# Designing a minibinder against an MPN domain-containing protein

The target is an MPN domain-containing protein: MSFQKTISDQILLPIKIQRRLLAELINHSLEDDPNESCGLLLGTGDDADELHRMSNIADKPISRFTMDSDELLKAQEKVNKTKREFVAIYHSHTFTQGYPSKTDIKNAVAVASIATRHVIVSLVEKTRPVVRAFSINGDSVVTELVIETDGEPYRASD

The starting minibinder is: MRRLEEVDTDDPVDYAAFLLEKARRTPSKRPRLMRRILDSFEEILEHPGDWTPAGARQMAAFIADLIRQG

Predicted complex (target, then binder):
């Protein structure tokens, strides 16, 4: 048991996402605009090493995302073969701010066994995308994470 | 349906809501796709925590363009 993590409520938990992956995340989201993009960050623990794009098959893809189950199964096979895991689920908000909506939180709880970290790109200002990361656990507790990129903290909130 | 002069166009939410209503009354070449798009915007506008004034202005611009396209 890590006593320091339990006591250090003032220390924000990190998710490690290199600048090249943040760029891929933003590019995917701009390519799919006005539809929400979605996908997975693959890697180990809190350290992402690959962005895996997914199709958004939601009925209302401007305001919602749903990953394709066949694509998700293939992604699971990939992480099993490479001894990795899903570090986070990502999606974009094309017309809304970068905090998870009530619907996002509800859906995140439903898929907590896949990943509990969520990365959201807000394109509400398309020339200034904002990336934020959150932990959303099975009890609907939302905690913002610090994105660490290339050894520096990325400032997601303004 | 309200007329434009009855709408507070300086309030981006009121303006987006007006354009949404107008778009629902406008014939579309792809009516099922249009309905899904407009339903998505209605959902966002009904949940105040999801939108910002900038987002509402972007929604209004998008809807206005859809109306112009027919």
């Amino acid at each position: 048991m890590s006593f320091q993590k339990t006591i250090s409520d003032q220390i924000l938990l990190p998710i490690k996402i290199q600048r090249r992956l943040l760029a891929e995340l933003i590019n995917h989201s701009l390519e799919d605009d006005p539809n929400e993009s979605c996908g997975l960050l693959l890697g180990t623990g809190d350290d992402a090493d690959e962005l895996h794009r997914m199709s958004n098959i939601a009925d209302k893809p401007i305001s919602r995302f749903t990953m394709d189950s066949d694509e998700l199964l293939k992604a699971q096979e990939k992480v099993n073969k490479t001894k990795r895991e899903f570090v986070a689920i990502y999606h974009s908000h094309t017309f809304t701010q970068g905090y998870p909506s009530k619907t996002d939180i509800k859906n995140a709880v439903a898929v907590a066994s896949i990943a509990t970290r969520h990365v959201i790109v807000s394109l509400v200002e398309k020339t200034r995308p904002v990336v934020r990361a959150f932990s959303i656990n099975g009890d609907s507790v939302v905690t913002e994470l610090v994105i660490e990129t290339d050894g520096e903290p990325y400032r997601a909130s303004d | 349906m309200r007329r434009l002069e009855e709408v507070d166009t300086d309030d981006p939410v009121d303006y987006a809501a007006f354009l949404l209503e107008k778009a629902r009354r406008t014939p579309s070449k792809r009516p099922r796709l249009m309905r899904r798009i407009l339903d998505s915007f209605e959902e966002i506008l009904e949940h105040p925590g999801d939108w910002t004034p900038a987002g509402a202005r972007q929604m209004a611009a998008f809807i206005a363009d859809l109306i112009r396209q027919g």

All structures and binding effects described here come from computer predictions, not from measurements.

1. The change I37L, in the binder's second helix, scores below the starting design, which remains the baseline. I37 rests against the target's I62, and the leucine design cannot be placed reliably on the target. Leucine has the same size and similar hydrophobicity but branches farther from the backbone, so the shape of this contact seems to matter.

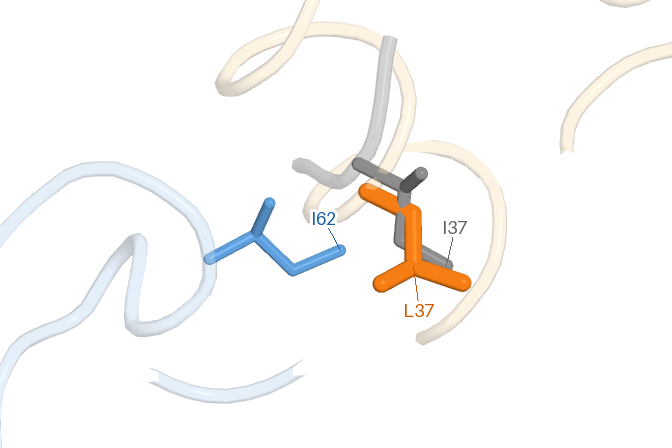
I37L beside target I62, with the old side chain in gray, the new one in orange and target residues in blue. The close-ups each come from a single predicted structure, whose polar contacts are dashed; the text counts only contacts that most of the models share.

2. Together, S40M, D50N and T52V are predicted to diminish binding sharply. In the baseline, S40 touches target I62 and hydrogen-bonds to target S63. In the binder's loop, D50 lies against target T96 and pairs its backbone with that of target Q97, which T52 also touches. Methionine removes the serine hydroxyl and adds bulk, but with three changes and no dependable model of the complex, none can be singled out.

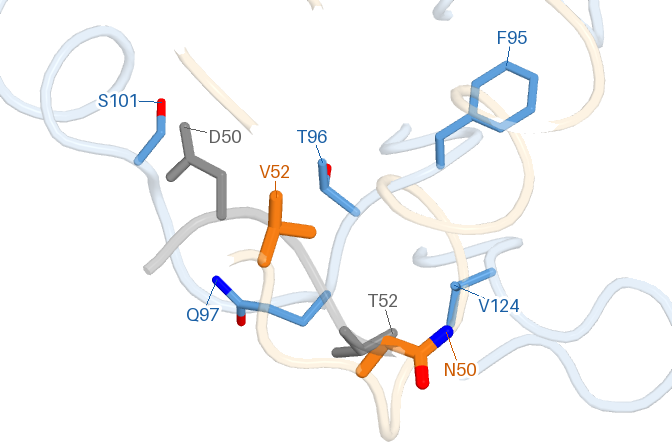
D50N and T52V overlaid on the baseline pose, with target F95, T96, Q97, S101 and V124.

3. Q58T, in the third helix, is computed to be unfavorable. Q58 leans on target F95 and hydrogen-bonds to the backbone of target V124. The new arrangement is uncertain, though threonine may simply be too short to reach these partners.

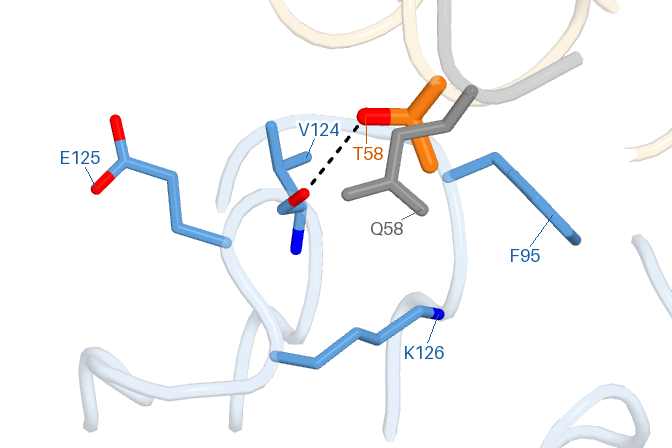
Q58T with target F95, V124, E125 and K126.

4. E43P scores far below the baseline. E43, in the second helix, forms salt bridges with the target's K60 and R64. The design has no reliable bound model, but proline both removes the negative charge and tends to break helices, and either could account for the loss.

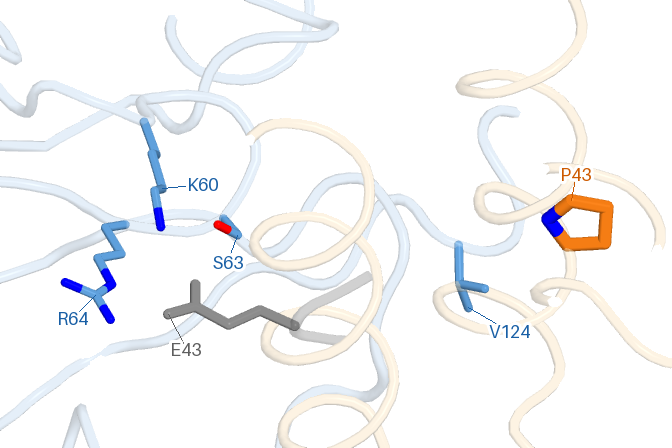
E43P overlaid on the baseline pose, with target K60, S63, R64 and V124.

5. At the same position, E43M is predicted to be very harmful, and its placement is also unresolved. Methionine is comfortable in a helix, so helix breaking cannot readily explain both results. What the two changes share is the loss of the carboxylate facing target K60 and R64, which suggests that the charge pairing matters.

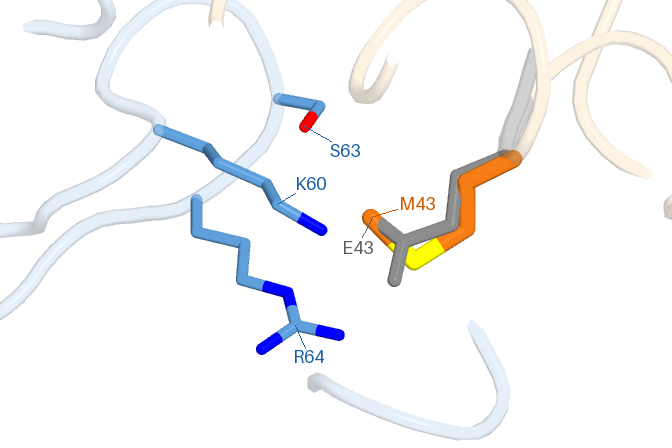
E43M superimposed on the baseline pose, with target K60, S63 and R64.

6. F41H, in the second helix, is computed to be strongly unfavorable. F41 spans two hydrophobic target residues, I62 and F95. Histidine keeps a ring, but a smaller and more polar one that probably suits this greasy patch poorly. Its own contacts cannot be assigned with confidence.

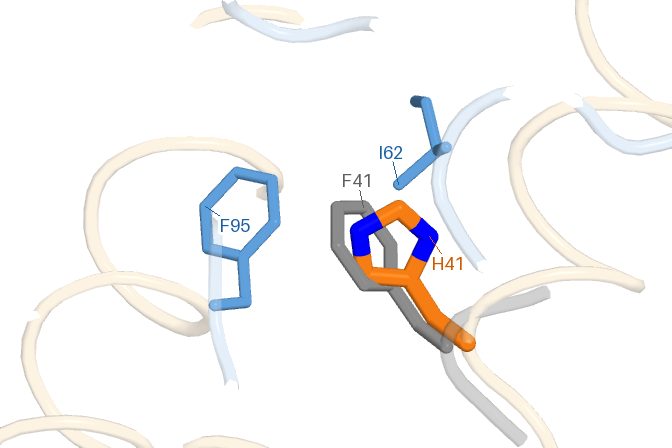
F41H overlaid on the baseline pose, with target I62 and F95.

7. The F62L design scores far below the baseline. From the third helix, F62 presses against the target's P34 and F95, both good partners for a flat aromatic face. No trustworthy complex emerges with leucine, suggesting that hydrophobicity is not enough without the ring's reach and shape.

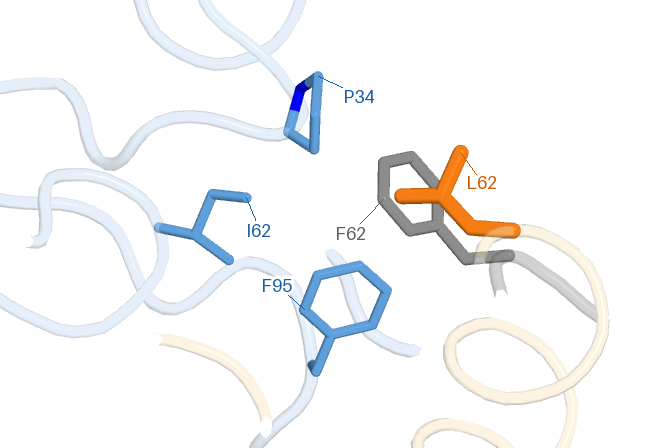
F62L with target P34, I62 and F95.

8. W51M, in the loop between the second and third helices, is predicted to boost binding greatly and becomes the baseline. W51 only grazes target T96, and M51 only grazes target F95 and T96. Elsewhere, E43 gains a hydrogen bond to target S63 and packing against target R64. The binder also gives up hydrogen bonds from S40 to target S63 and from the G49 backbone to target Q97, along with the contact of I44 with target T96. These exchanges do not clearly explain so large a gain; a slimmer, more flexible side chain may let the loop settle better.

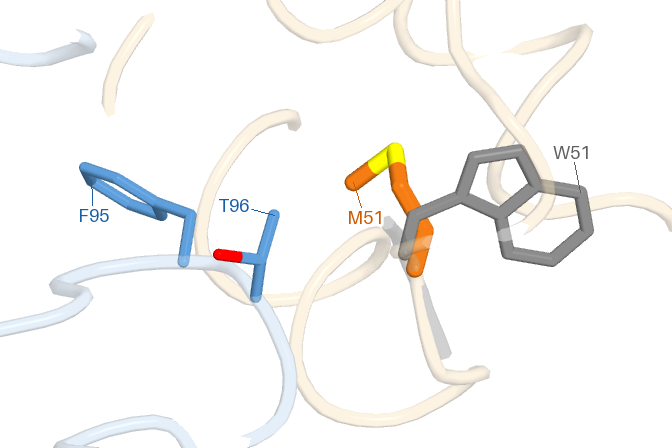
W51M with target F95 and T96.

9. G55S, in the third helix, is predicted to be helpful and is carried forward. Where glycine hardly reaches target F95 and V124, serine sits against both and hydrogen-bonds to the F95 backbone. Binder R36 and S40 gain hydrogen bonds to the backbones of target A58 and I62, respectively, and binder I44 now meets I62 too. Meanwhile, Q58 loses its contact with target F95 and its hydrogen bonds to target V124 and K126. The gains apparently outweigh that cost.

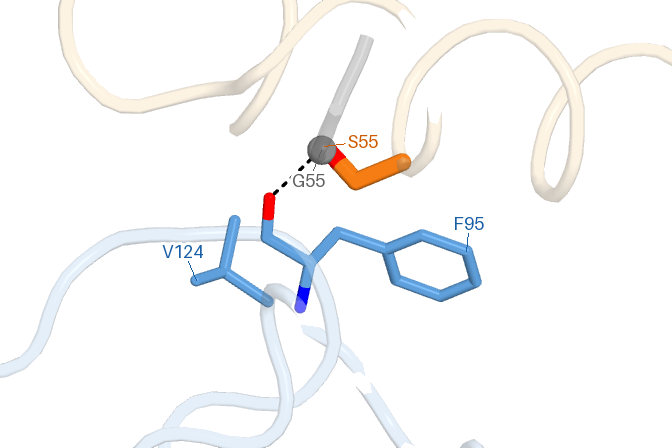
G55S with target F95 and V124.

10. I37F is predicted to diminish binding severely. I37 still rests on target I62, whereas the phenylalanine design has no well-defined position on the target. The ring may be too bulky, and since the same-sized leucine also scores lower, the site seems to prefer isoleucine's particular shape.

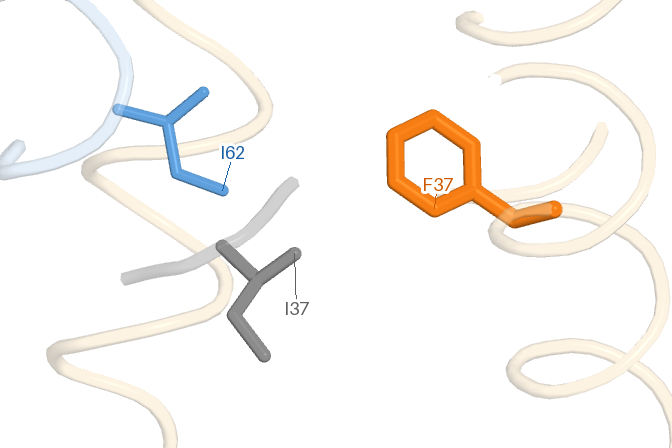
I37F superimposed on the baseline pose, with target I62.

11. The loop change D50T scores below the baseline. Threonine preserves the contact with target T96 and the backbone pairing with target Q97, but lacks aspartate's packing against Q97 and its additional hydrogen bond to that residue. Those losses plausibly explain the drop, since preserving a backbone bond does not replace what a side chain contributes.

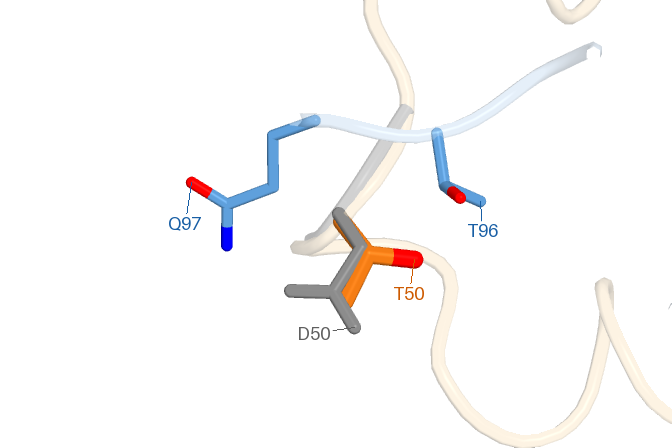
D50T with target T96 and Q97.

12. D39E, in the second helix, is computed to be unfavorable. Both acids touch target K60, and binder E43 now does as well. However, R36 and S40 lose their hydrogen bonds to the target backbone at A58 and I62, and E43 no longer nestles against target S63. The charge is unchanged, so the extra methylene may be enough to unsettle neighboring contacts.

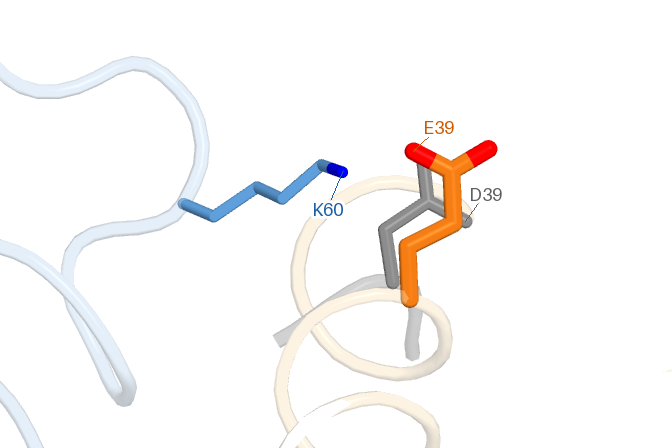
D39E with target K60.

13. The design combining M51L, T52V and F62L scores far below the baseline. Before the changes, M51 skims target F95, T96 and V124, T52 contacts target V124, and F62 contacts target P34. Afterward, the binding geometry is uncertain. F62L is a reasonable suspect given its result alone in design 7, but the loop changes may contribute too.

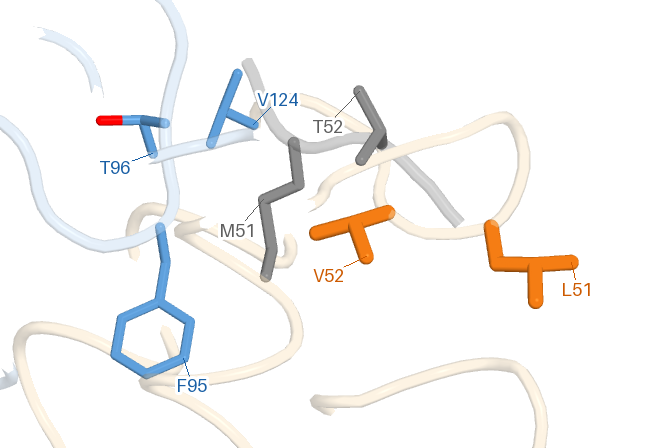
M51L and T52V overlaid on the baseline pose, with target F95, T96 and V124.

14. E43Q, D50L and T52I are jointly predicted to be very harmful. In the baseline, E43 forms salt bridges with target K60 and R64 and a hydrogen bond with target S63, while D50 and T52 engage target T96, Q97 and V124. Glutamine resembles glutamate but has no charge, so the result fits the earlier changes at position 43. Without a dependable complex or a test of E43Q alone, that remains an inference.

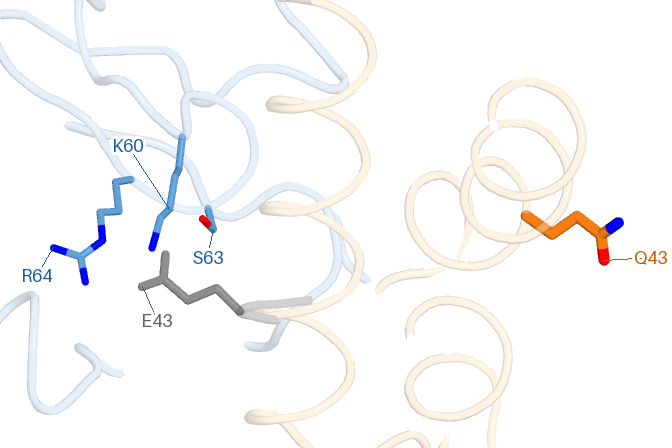
E43Q superimposed on the baseline pose, with target K60, S63 and R64.

15. The combination of R36K, D50Y and F62H is computed to be highly unfavorable. It replaces an arginine that hydrogen-bonds to the target backbone at A58 and D59, an aspartate that engages target T96 and Q97, and a phenylalanine that covers target P34. Lysine offers fewer hydrogen-bonding options, tyrosine adds bulk and histidine adds polarity. Any of these could matter, and the modelled complex is too uncertain to distinguish them.

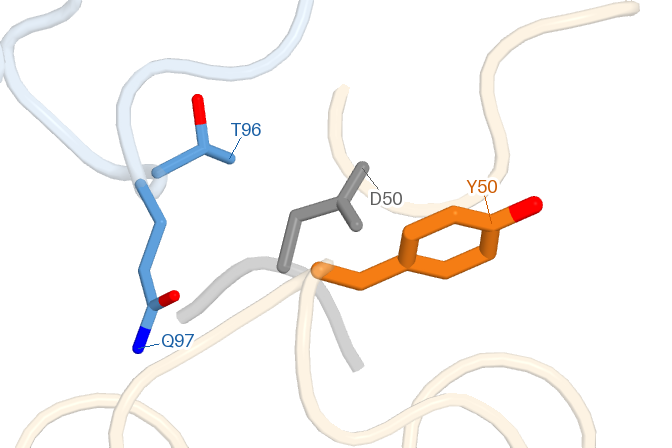
D50Y with target T96 and Q97.

16. G49E, S55G and Q58R together are predicted to boost binding, and all three enter the baseline. G49 has no consistent partner, whereas E49 forms a salt bridge with target K102. Q58 only rests on target K126, but the longer R58 forms a salt bridge with target D33, hydrogen-bonds to the target backbone at T94 and L123, and lies along target F95, V124 and K126, despite that lysine's like charge. Returning to G55 gives up serine's packing and hydrogen bond. Elsewhere, binder D50, T52 and A54 gain contacts with target S101, Q97 and V124, respectively, while R36 loses its bond to target A58, and D39 and S40 part from target K60. The new salt bridges are an appealing explanation, but no single change is isolated.

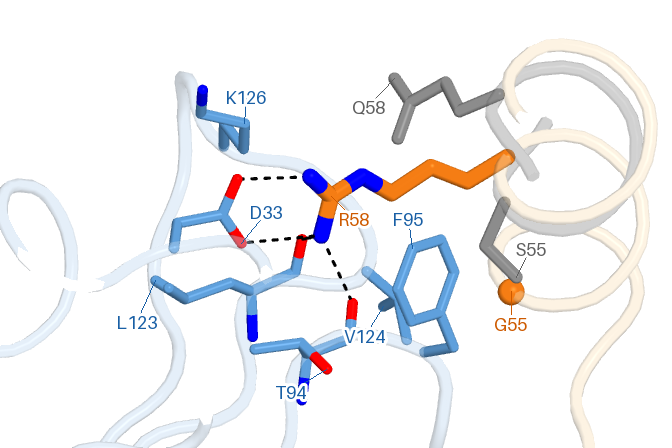
Q58R and S55G with target D33, T94, F95, L123, V124 and K126.

17. D50L scores below the baseline and is not kept. Leucine retains the backbone pairing with target Q97 and the contacts with target T96 and S101, and adds packing against target Q97 and Y99, although binder A54 loses touch with target V124. The contacts alone do not settle why it fares worse. As threonine also scores lower here, a small, charged side chain may better suit this largely polar stretch of the target.

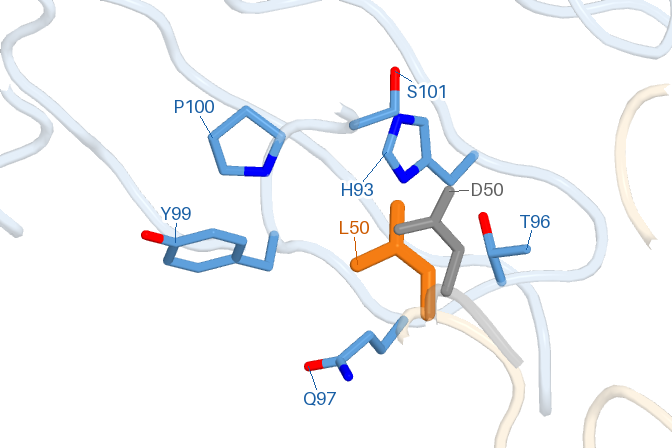
D50L with target H93, T96, Q97, Y99, P100 and S101.

Design 16 ranks best overall. It differs from the start by G49E, W51M and Q58R, and is predicted to bind far better, with a confidently modelled interface.

Its sequence is: MRRLEEVDTDDPVDYAAFLLEKARRTPSKRPRLMRRILDSFEEILEHPEDMTPAGARRMAAFIADLIRQG

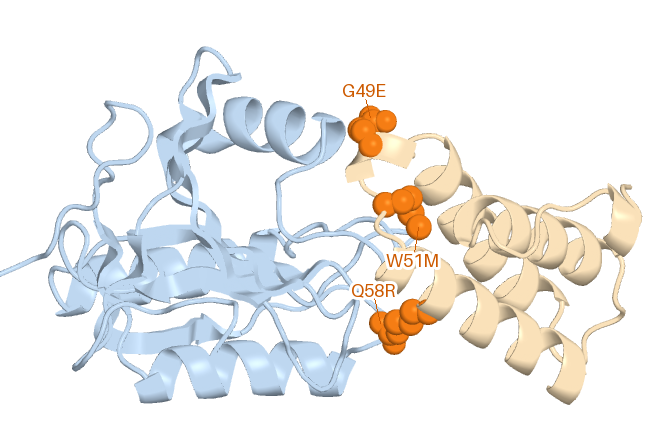
The whole final complex, with the target in pale blue, the binder in pale orange and the side chains that differ from the start as orange spheres.

Against this target, the predictions favor a closely fitted hydrophobic center over target I62, F95 and P34. The binder supplies it with isoleucine at 37 and phenylalanines at 41 and 62, joined by M59, which is never varied. Around that center, they favor glutamate at 43, facing target S63 and R64, and aspartate at 50, where the binder's backbone pairs with target Q97. Aspartate is preferred to glutamate at 39, and methionine is strongly preferred to tryptophan at 51, despite making little direct contact.

Glutamate at 49 and arginine at 58, complementing target K102 and D33, are favored as a set with glycine at 55, while serine at 55 is predicted to help when 58 is glutamine. The changes to avoid, by these predictions, are removing the charge at 43, reshaping or enlarging I37, giving either phenylalanine a smaller or more polar replacement, shortening 58 to threonine, and trading D50 for threonine or leucine.